The target is a BolA family transcriptional regulator from Gammaproteobacteria, or possibly one domain of it.

Target sequence: MLDKNIKKILEDNINEAVVEVTGDGSKYTVKIISDVFTGKSKLARHKIIYSYLNKYIQSGEIHALTIISMTKNEISDYS

The binder is an antibody Fv, with heavy and light chains each numbered sequentially.

Starting design: VH: EVKLLESGPGLVQPSQTLSLTCTVSGFSLTSYDVSWVRQPPGKGLEWIAAILWDGEKQYNSALKSRLSINRDTSKSQVFLKMNSLQTEDTAIYFCTRGDIFGQLEYWGPGTMVTVSS VL: DIQMTQSPPSLSASLGDKVTITCQASQDIYNNLAWYQQKPGKAPRQLIRYASTLDLGTPSRFSGSGSGRDFSFSISNVASEDIASYYCLQFLDKDTFGAGTKLEIK

The two are predicted to dock like this:
């Protein structure tokens, strides 16, 4: 339920994002692919994602968040 | 309880090197970012450098050639050096902690540095 | 580095007024903007994080809005304790303050 909300928020707000969310109700892993991450450090990418999820983190609905962010080119490097 | 405290020389001469220490308590330097922010008298805030939780260093691009930031995590200290001081570097220097979201939430009281002949 | 253009540099207001301060970023910073209050001789205090989220202890008469590149900060029902300088901060890539706005009560 919250995983669907996280996916929707990120896909609605991050251009051409493809998002996969897994979690146990308090700890979540977000995998996100978007070319908005091109040229951005890991820290800047995390800050973009946190900027949209901060309400859930502040409410305590998200207790832990793991972010795996990549550009389309980086998918090829990963595989 | 989170605390940060700056210490430095007070008065320095032009062309000398400024050395500042931020001593922290209530948190680990390996878990949070520490930044330096300065404010010339009567002027605005200027972010100048940070050392991140993982040891990554960041500098204001206009000042980068004169800056060096380091830390000793076992002593809970962060150090800032600024070479080739000029009178325009006269300011109150603050150290501040960022949380995992990158905000500057906790601040020290600041230390005044006067660069004068 | 990301530049922040803050307006106006100063404001004069009467008690009870609403005032608005703006910041514009040189590039998209998403919601990565905070607002600070600084009273004379004191360290800055964070009032708002993520453009619109009030920090704990921030009175509800303070508000923030905006995203992307254009951001606003407002004080409704201005009180005498609001005499201060106000700064925006982008924190997407490094940190950059706006130039600040002095608020005075006339």
């Amino acid at each position: 339920m919250l995983d669907k909300n996280i996916k929707k928020i990120l896909e609605d707000n991050i251009n051409e994002a493809v998002v996969e969310v897994t979690g146990d109700g308090s700890k979540y892993t977000v995998k996100i692919i978007s070319d908005v991450f091109t040229g951005k450090s890991k820290l800047a990418r995390h800050k973009i994602i946190y900027s949209y999820l901060n309400k859930y983190i502040q409410s305590g609905e998200i207790h832990a968040l793991t972010i795996i962010s990549m550009t389309k080119n980086e998918i090829s490097d990963y595989s | 309880e989170v605390k940060l405290l700056e210490s430095g020389p007070g008065l320095v001469q032009p062309s000398q090197t400024l050395s500042l220490t931020c001593t922290v308590s209530g948190f680990s330097l390996t878990s949070y970012d520490v930044s330096w922010v300065r404010q010339p008298p009567g002027k605005g805030l200027e972010w100048i450098a940070a050392i991140l939780w993982d040891g990554e260093k960041q500098y204001n691009s206009a000042l980068k050639s004169r800056l060096s930031i380091n830390r000793d995590t076992s002593k809970s200290q962060v150090f800032l050096k600024m070479n080739s001081l000029q009178t325009e570097d006269t300011a109150i220097y603050f150290c501040t902690r960022g949380d995992i979201f990158g905000q500057l939430e906790y601040w020290g009281p600041g230390t005044m540095v006067t660069v004068s002949s | 580095d990301i530049q922040m253009t803050q307006s106006p540099p100063s404001l004069s207001a009467s008690l009870g007024d609403k005032v608005t301060i703006t910041c514009q970023a040189s590039q998209d910073i998403y919601n990565n903007l905070a607002w600070y209050q600084q009273k004379p001789g004191k360290a800055p205090r964070q009032l708002i994080r993520y453009a619109s989220t009030l920090d704990l202890g921030t009175p509800s008469r303070f508000s923030g809005s905006g995203s992307g590149r254009d951001f606003s900060f407002s004080i409704s029902n201005v009180a005498s304790e609001d005499i201060a300088s106000y700064y925006c901060l982008q924190f997407l890539d490094k940190d950059t303050f706006g130039a600040g706005t002095k608020l005075e009560i006339k």

The site is a mostly helical surface where the target's hydrophobic A44 and I48 and aromatic Y50 and Y52 lie among polar residues such as K47, S51 and N54. All three light-chain CDR loops meet it, along with CDR-H3 of the heavy chain. Every structure and change in binding described here is computed, not measured. Each step mutates the working design, the best one so far, and is judged against it.

## Step 1: heavy G102P

Heavy G102, in CDR-H3, only grazes target K47. With G102P, predicted binding worsens sharply, and no reliable pose emerges. Proline restricts the backbone and removes its amide hydrogen, so it may prevent a loop shape that glycine allows. Glycine stays.

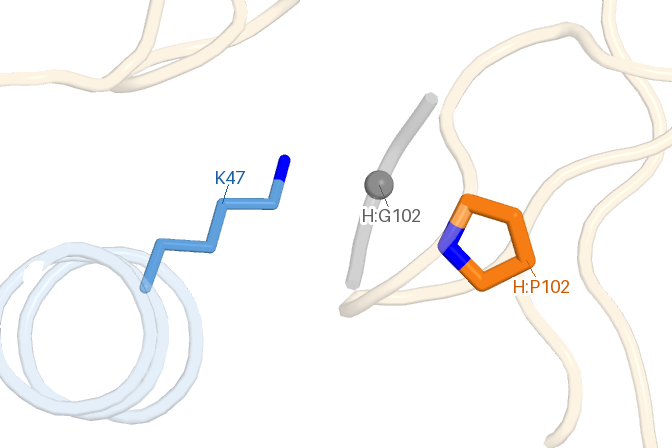
Heavy G102P near target K47, laid onto the earlier pose, with the old side chain gray, the new one orange and target residues blue. Only one of the repeated predictions is pictured each time, with dashes for its possible hydrogen bonds; only those that persist from model to model count as bonds in the text.

## Step 2: light Y30H and N32F

In CDR-L1, light Y30 rests against target I48 and Y52, and light N32 against K47. Together, Y30H and N32F greatly weaken predicted affinity, leaving the complex without a dependable pose. Histidine may cover the hydrophobic patch poorly, or phenylalanine may crowd K47, but the effects cannot be separated. Neither mutation is kept.

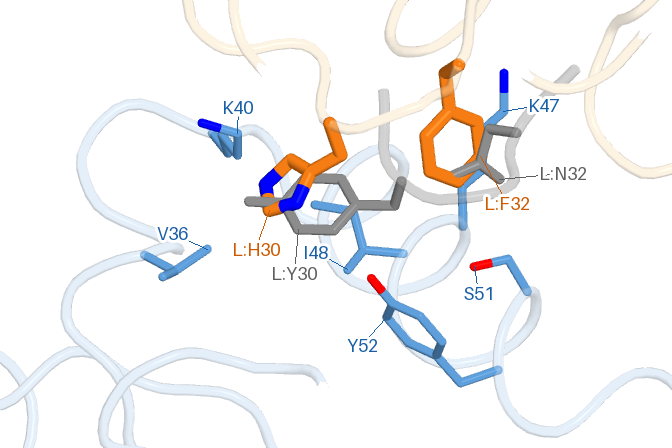
Light Y30H and N32F with target V36, K40, K47, I48, S51 and Y52.

## Step 3: heavy I100G and light T53D

Heavy I100, in CDR-H3, brushes target Y50, while light T53, in CDR-L2, just reaches target N54. The change to I100G and T53D seems to help predicted binding, and both enter the working design.

Light D53 hydrogen-bonds to N54, and heavy G100 lightly touches target L43. Elsewhere, light N31 gains contact with target Y52, and heavy F101 loses target I57. The new hydrogen bond is a plausible contributor, but neither mutation can be credited alone.

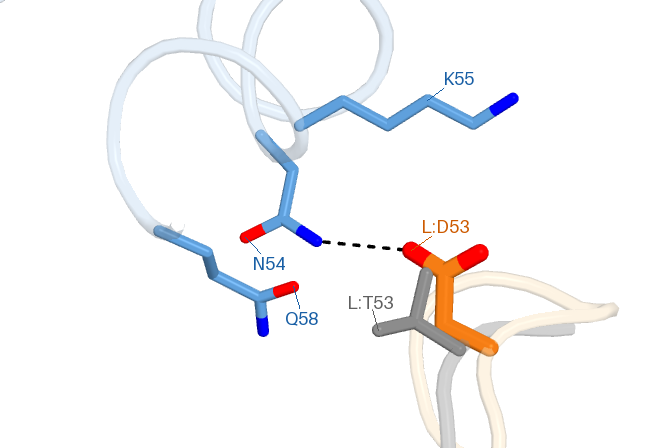
Light T53D with target N54, K55 and Q58.

## Step 4: light Y30F

Light Y30 lies against target I48 and Y52, and Y30F removes only its hydroxyl. According to the prediction, this variant binds better than the working design and replaces it.

F30 keeps those contacts and, in this model, also reaches target V36, while light N31 loses touch with target S51. A plain aromatic ring probably suits this hydrophobic patch because it has no hydroxyl to pull out of water.

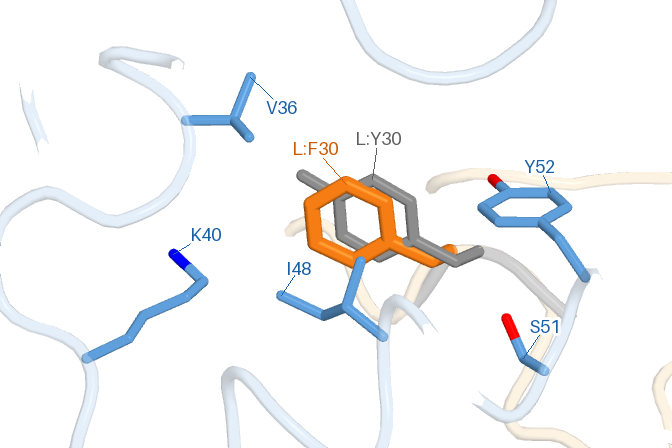
Light Y30F with target V36, K40, I48, S51 and Y52.

## Step 5: light N31L

Light N31, the next residue in CDR-L1, sits against target Y52. In terms of predicted binding, N31L is a large improvement, and it is carried forward.

L31 packs against both S51 and Y52, although light Y50 loses a contact with target Y50. Leucine is close to asparagine in size, so it likely fills similar space while offering the tyrosine ring a nonpolar partner.

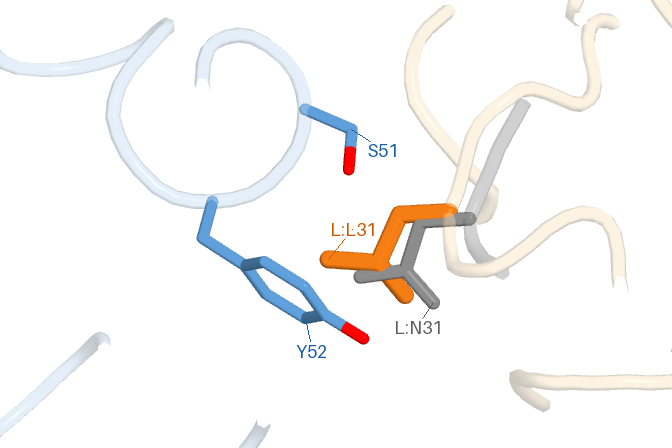
Light N31L with target S51 and Y52.

## Step 6: light L31F

L31F puts a ring where light L31 meets target S51 and Y52. In simulations of the complex, this variant binds far less favorably, so leucine remains.

F31 touches the same residues, so the contacts do not explain the loss. Perhaps a broad, rigid ring fits this space less well than a compact branched chain.

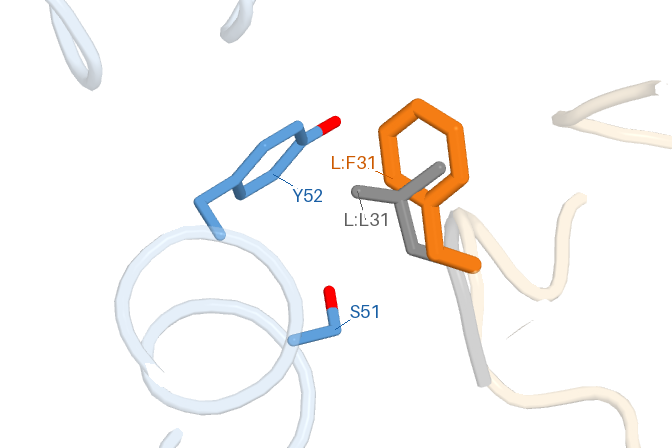
Light L31F with target S51 and Y52.

## Step 7: light L92R

Light L92, in CDR-L3, nestles against target A44 and I48. Predicted binding with L92R worsens greatly, and the mutation is dropped.

The variant has no trustworthy pose. Arginine would bring a positive charge onto a hydrophobic spot near target K40 and K47, probably costing both packing and electrostatic compatibility.

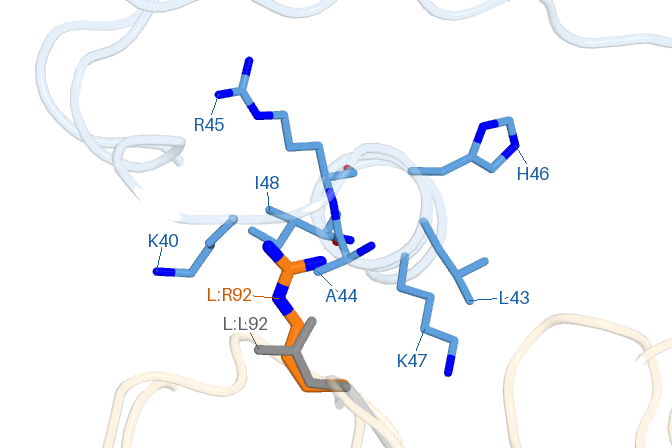
Light L92R, laid onto the earlier pose, with target K40, L43, A44, R45, H46, K47 and I48.

## Step 8: heavy F101L

Heavy F101, in CDR-H3, now leans on target H46 and Y50. F101L leaves predicted affinity about as it is, and the working design is unchanged.

L101 keeps Y50 but gives up H46. This suggests that neither the ring nor its reach to H46 contributes much.

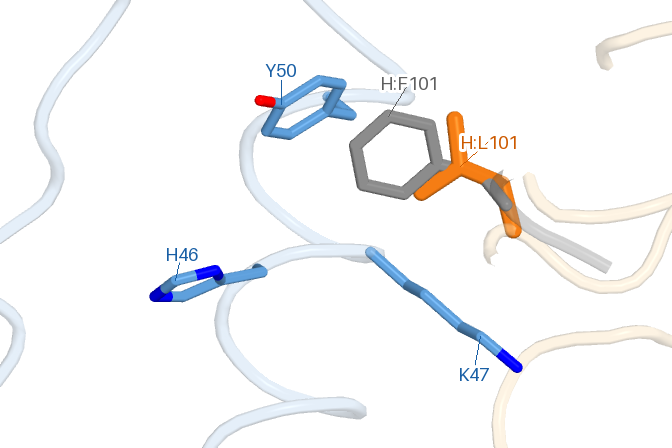
Heavy F101L with target H46, K47 and Y50.

## Step 9: light Y50L

Light Y50, in CDR-L2, lies across target S51 and N54. The Y50L change seems to hurt predicted binding, so tyrosine is retained.

L50 reaches the same residues, but nearby light D53 loses the salt bridge it makes with target K55 in the working design. Tyrosine may suit this polar surface better and help position its neighbor.

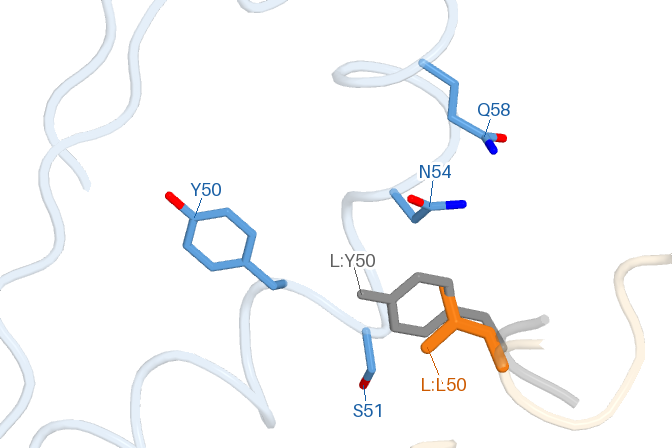
Light Y50L with target Y50, S51, N54 and Q58.

## Step 10: light D53E

Light D53 hydrogen-bonds to target N54 and both packs against K55 and forms a salt bridge with it. According to the prediction, the D53E variant binds much like the working design, which keeps aspartate.

The longer E53 preserves the hydrogen bond and packing but not the salt bridge. That bridge therefore looks dispensable, and its loss alone is unlikely to explain step 9.

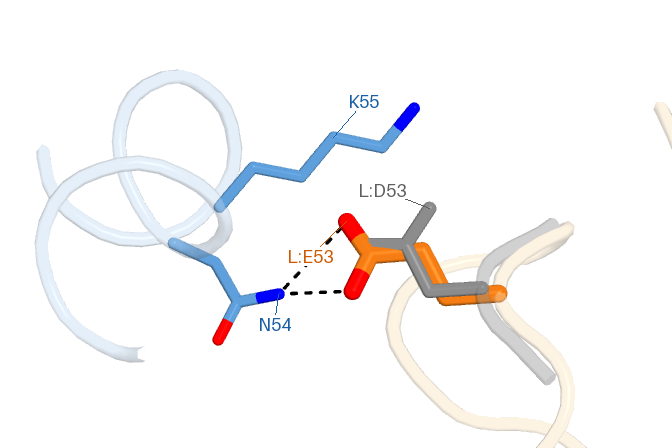
Light D53E with target N54 and K55.

## Step 11: light Y50F and L92F

Light Y50 contacts target S51 and N54, and light L92 contacts target A44 and I48. In terms of predicted binding, the combination of Y50F and L92F is a setback, and both are discarded.

Both positions keep their partners. F50 adds target Y50, while F92 adds K40 and K47, including a backbone hydrogen bond to K47. Light N32, however, loses K47. The missing hydroxyl or the extra bulk could be responsible; either way, touching more of the target does not guarantee a better design.

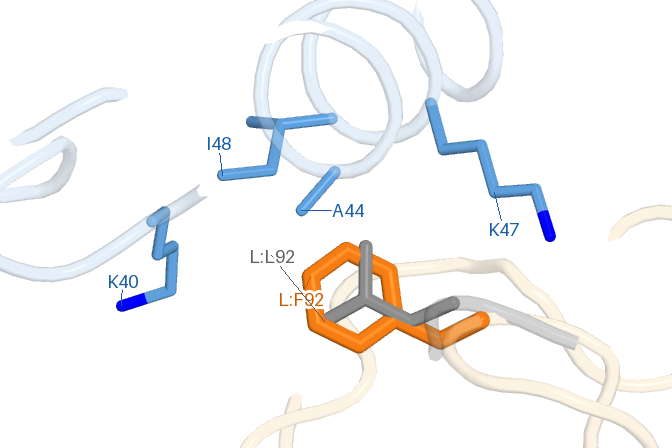
Light L92F with target K40, A44, K47 and I48.

## Step 12: heavy F101N

F101N places a small polar side chain where heavy F101 meets target H46 and Y50. In simulations, the variant binds about as favorably as the working design, and phenylalanine stays.

Like leucine, N101 retains only Y50. Since aromatic, aliphatic and polar residues fare alike, this position appears to be permissive.

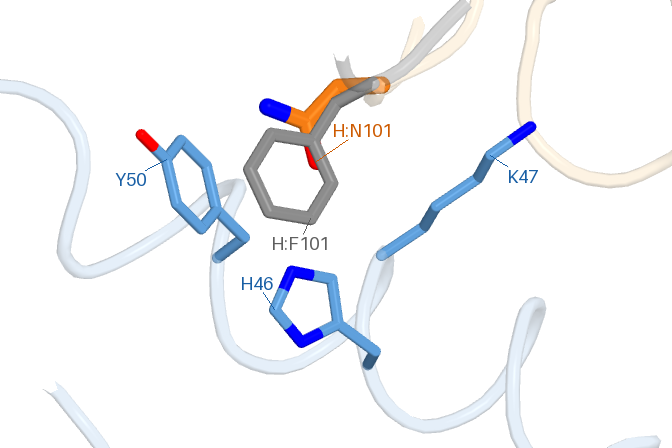
Heavy F101N with target H46, K47 and Y50.

## Step 13: heavy G102D

Heavy G102 makes only glancing contact with target K47. Predicted binding with G102D holds roughly steady, and the mutation is not adopted.

D102 forms a salt bridge with K47, but the cost of shedding water from the charges may cancel its benefit. Evidently a side chain can fit here, which points to proline's backbone constraints as the likely problem in step 1.

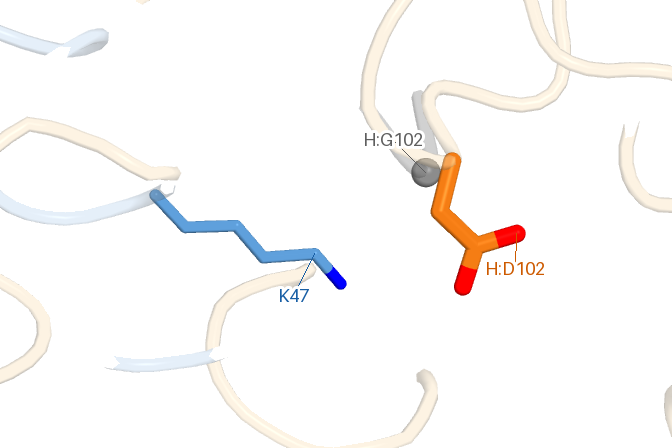
Heavy G102D with target K47.

## Step 14: light F30L

Light F30 presses against target I48 and Y52. F30L severely weakens predicted affinity, so the ring is kept.

No convincing pose is found. Hydrophobicity alone seems insufficient here, and branched leucine may be unable to lie against the patch as a flat ring does.

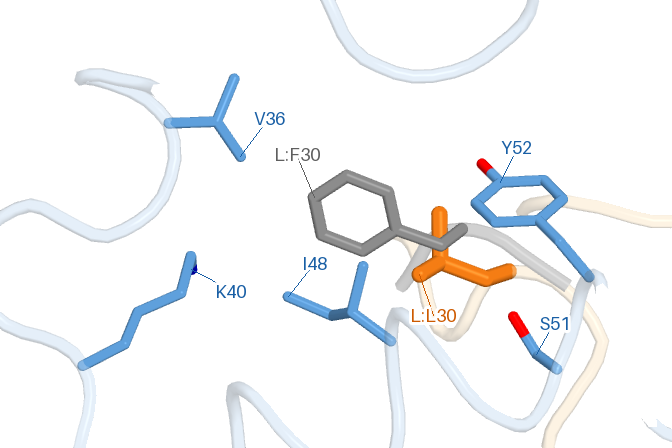
Light F30L with target V36, K40, I48, S51 and Y52.

## Step 15: light F91N

Light F91, in CDR-L3, hydrogen-bonds to target K47 through its backbone. The F91N change seems to do little to predicted binding, and the working design stands.

N91 makes the same bond. That probably explains the tolerance, since a main-chain interaction can survive a new side chain if the loop keeps its shape.

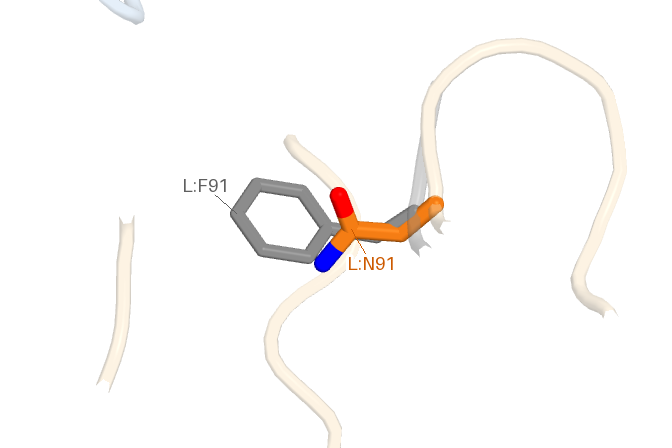
Light F91N, with no target residue close enough to be drawn.

## Step 16: light F30G

F30G removes the light-chain ring that covers target I48 and Y52. According to the prediction, the variant binds worse than the working design, though the drop is smaller than with leucine. It is set aside.

G30 only skims I48, S51 and Y52. Light Q27 now hydrogen-bonds to target K40, while light D28 packs against V36 and makes a backbone hydrogen bond to K40. Glycine may let the loop resettle in a way leucine cannot, partly offsetting the lost ring.

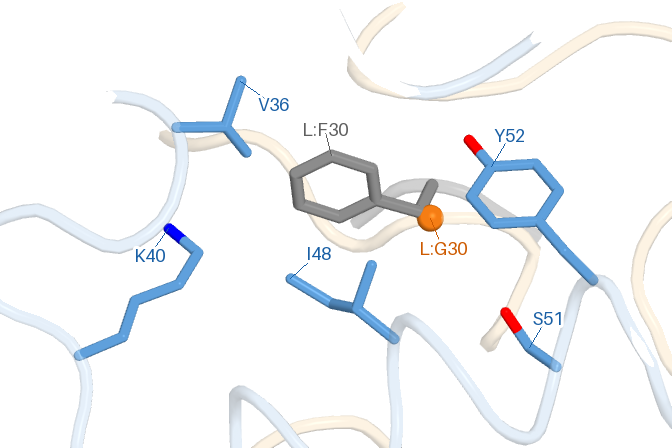
Light F30G with target V36, K40, I48, S51 and Y52.

## What this target wants from a binder

The best design comes from step 5 and carries heavy I100G with light Y30F, N31L and T53D. It is predicted to bind far better than the starting design, with a confidently modelled interface.

Final design: VH: EVKLLESGPGLVQPSQTLSLTCTVSGFSLTSYDVSWVRQPPGKGLEWIAAILWDGEKQYNSALKSRLSINRDTSKSQVFLKMNSLQTEDTAIYFCTRGDGFGQLEYWGPGTMVTVSS VL: DIQMTQSPPSLSASLGDKVTITCQASQDIFLNLAWYQQKPGKAPRQLIRYASDLDLGTPSRFSGSGSGRDFSFSISNVASEDIASYYCLQFLDKDTFGAGTKLEIK

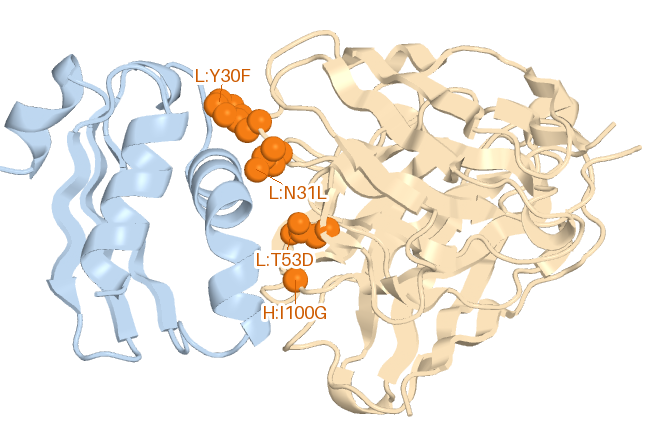
The whole final complex, with the target pale blue, the binder pale orange and side chains that differ from the start as orange spheres.

The predictions favor an interface carried mainly by the light chain, with well-shaped hydrophobic side chains over target A44, I48, S51 and Y52. They prefer phenylalanine at light 30 and leucine at light 31 and 92. On the polar side, they favor tyrosine at light 50 and accept either aspartate or glutamate at light 53, hydrogen-bonded to target N54. Target K47 is met by light N32 and the backbone of light 91. The side chains at light 91 and heavy 101 appear to matter little, and an added salt bridge to K47 brings no clear gain.

The predictions argue against proline at heavy 102 and, on the light chain, leucine or glycine at 30, phenylalanine at 31, leucine at 50 and arginine at 92. The light-chain pairs Y30H with N32F and Y50F with L92F are also disfavored, though their individual effects remain unknown.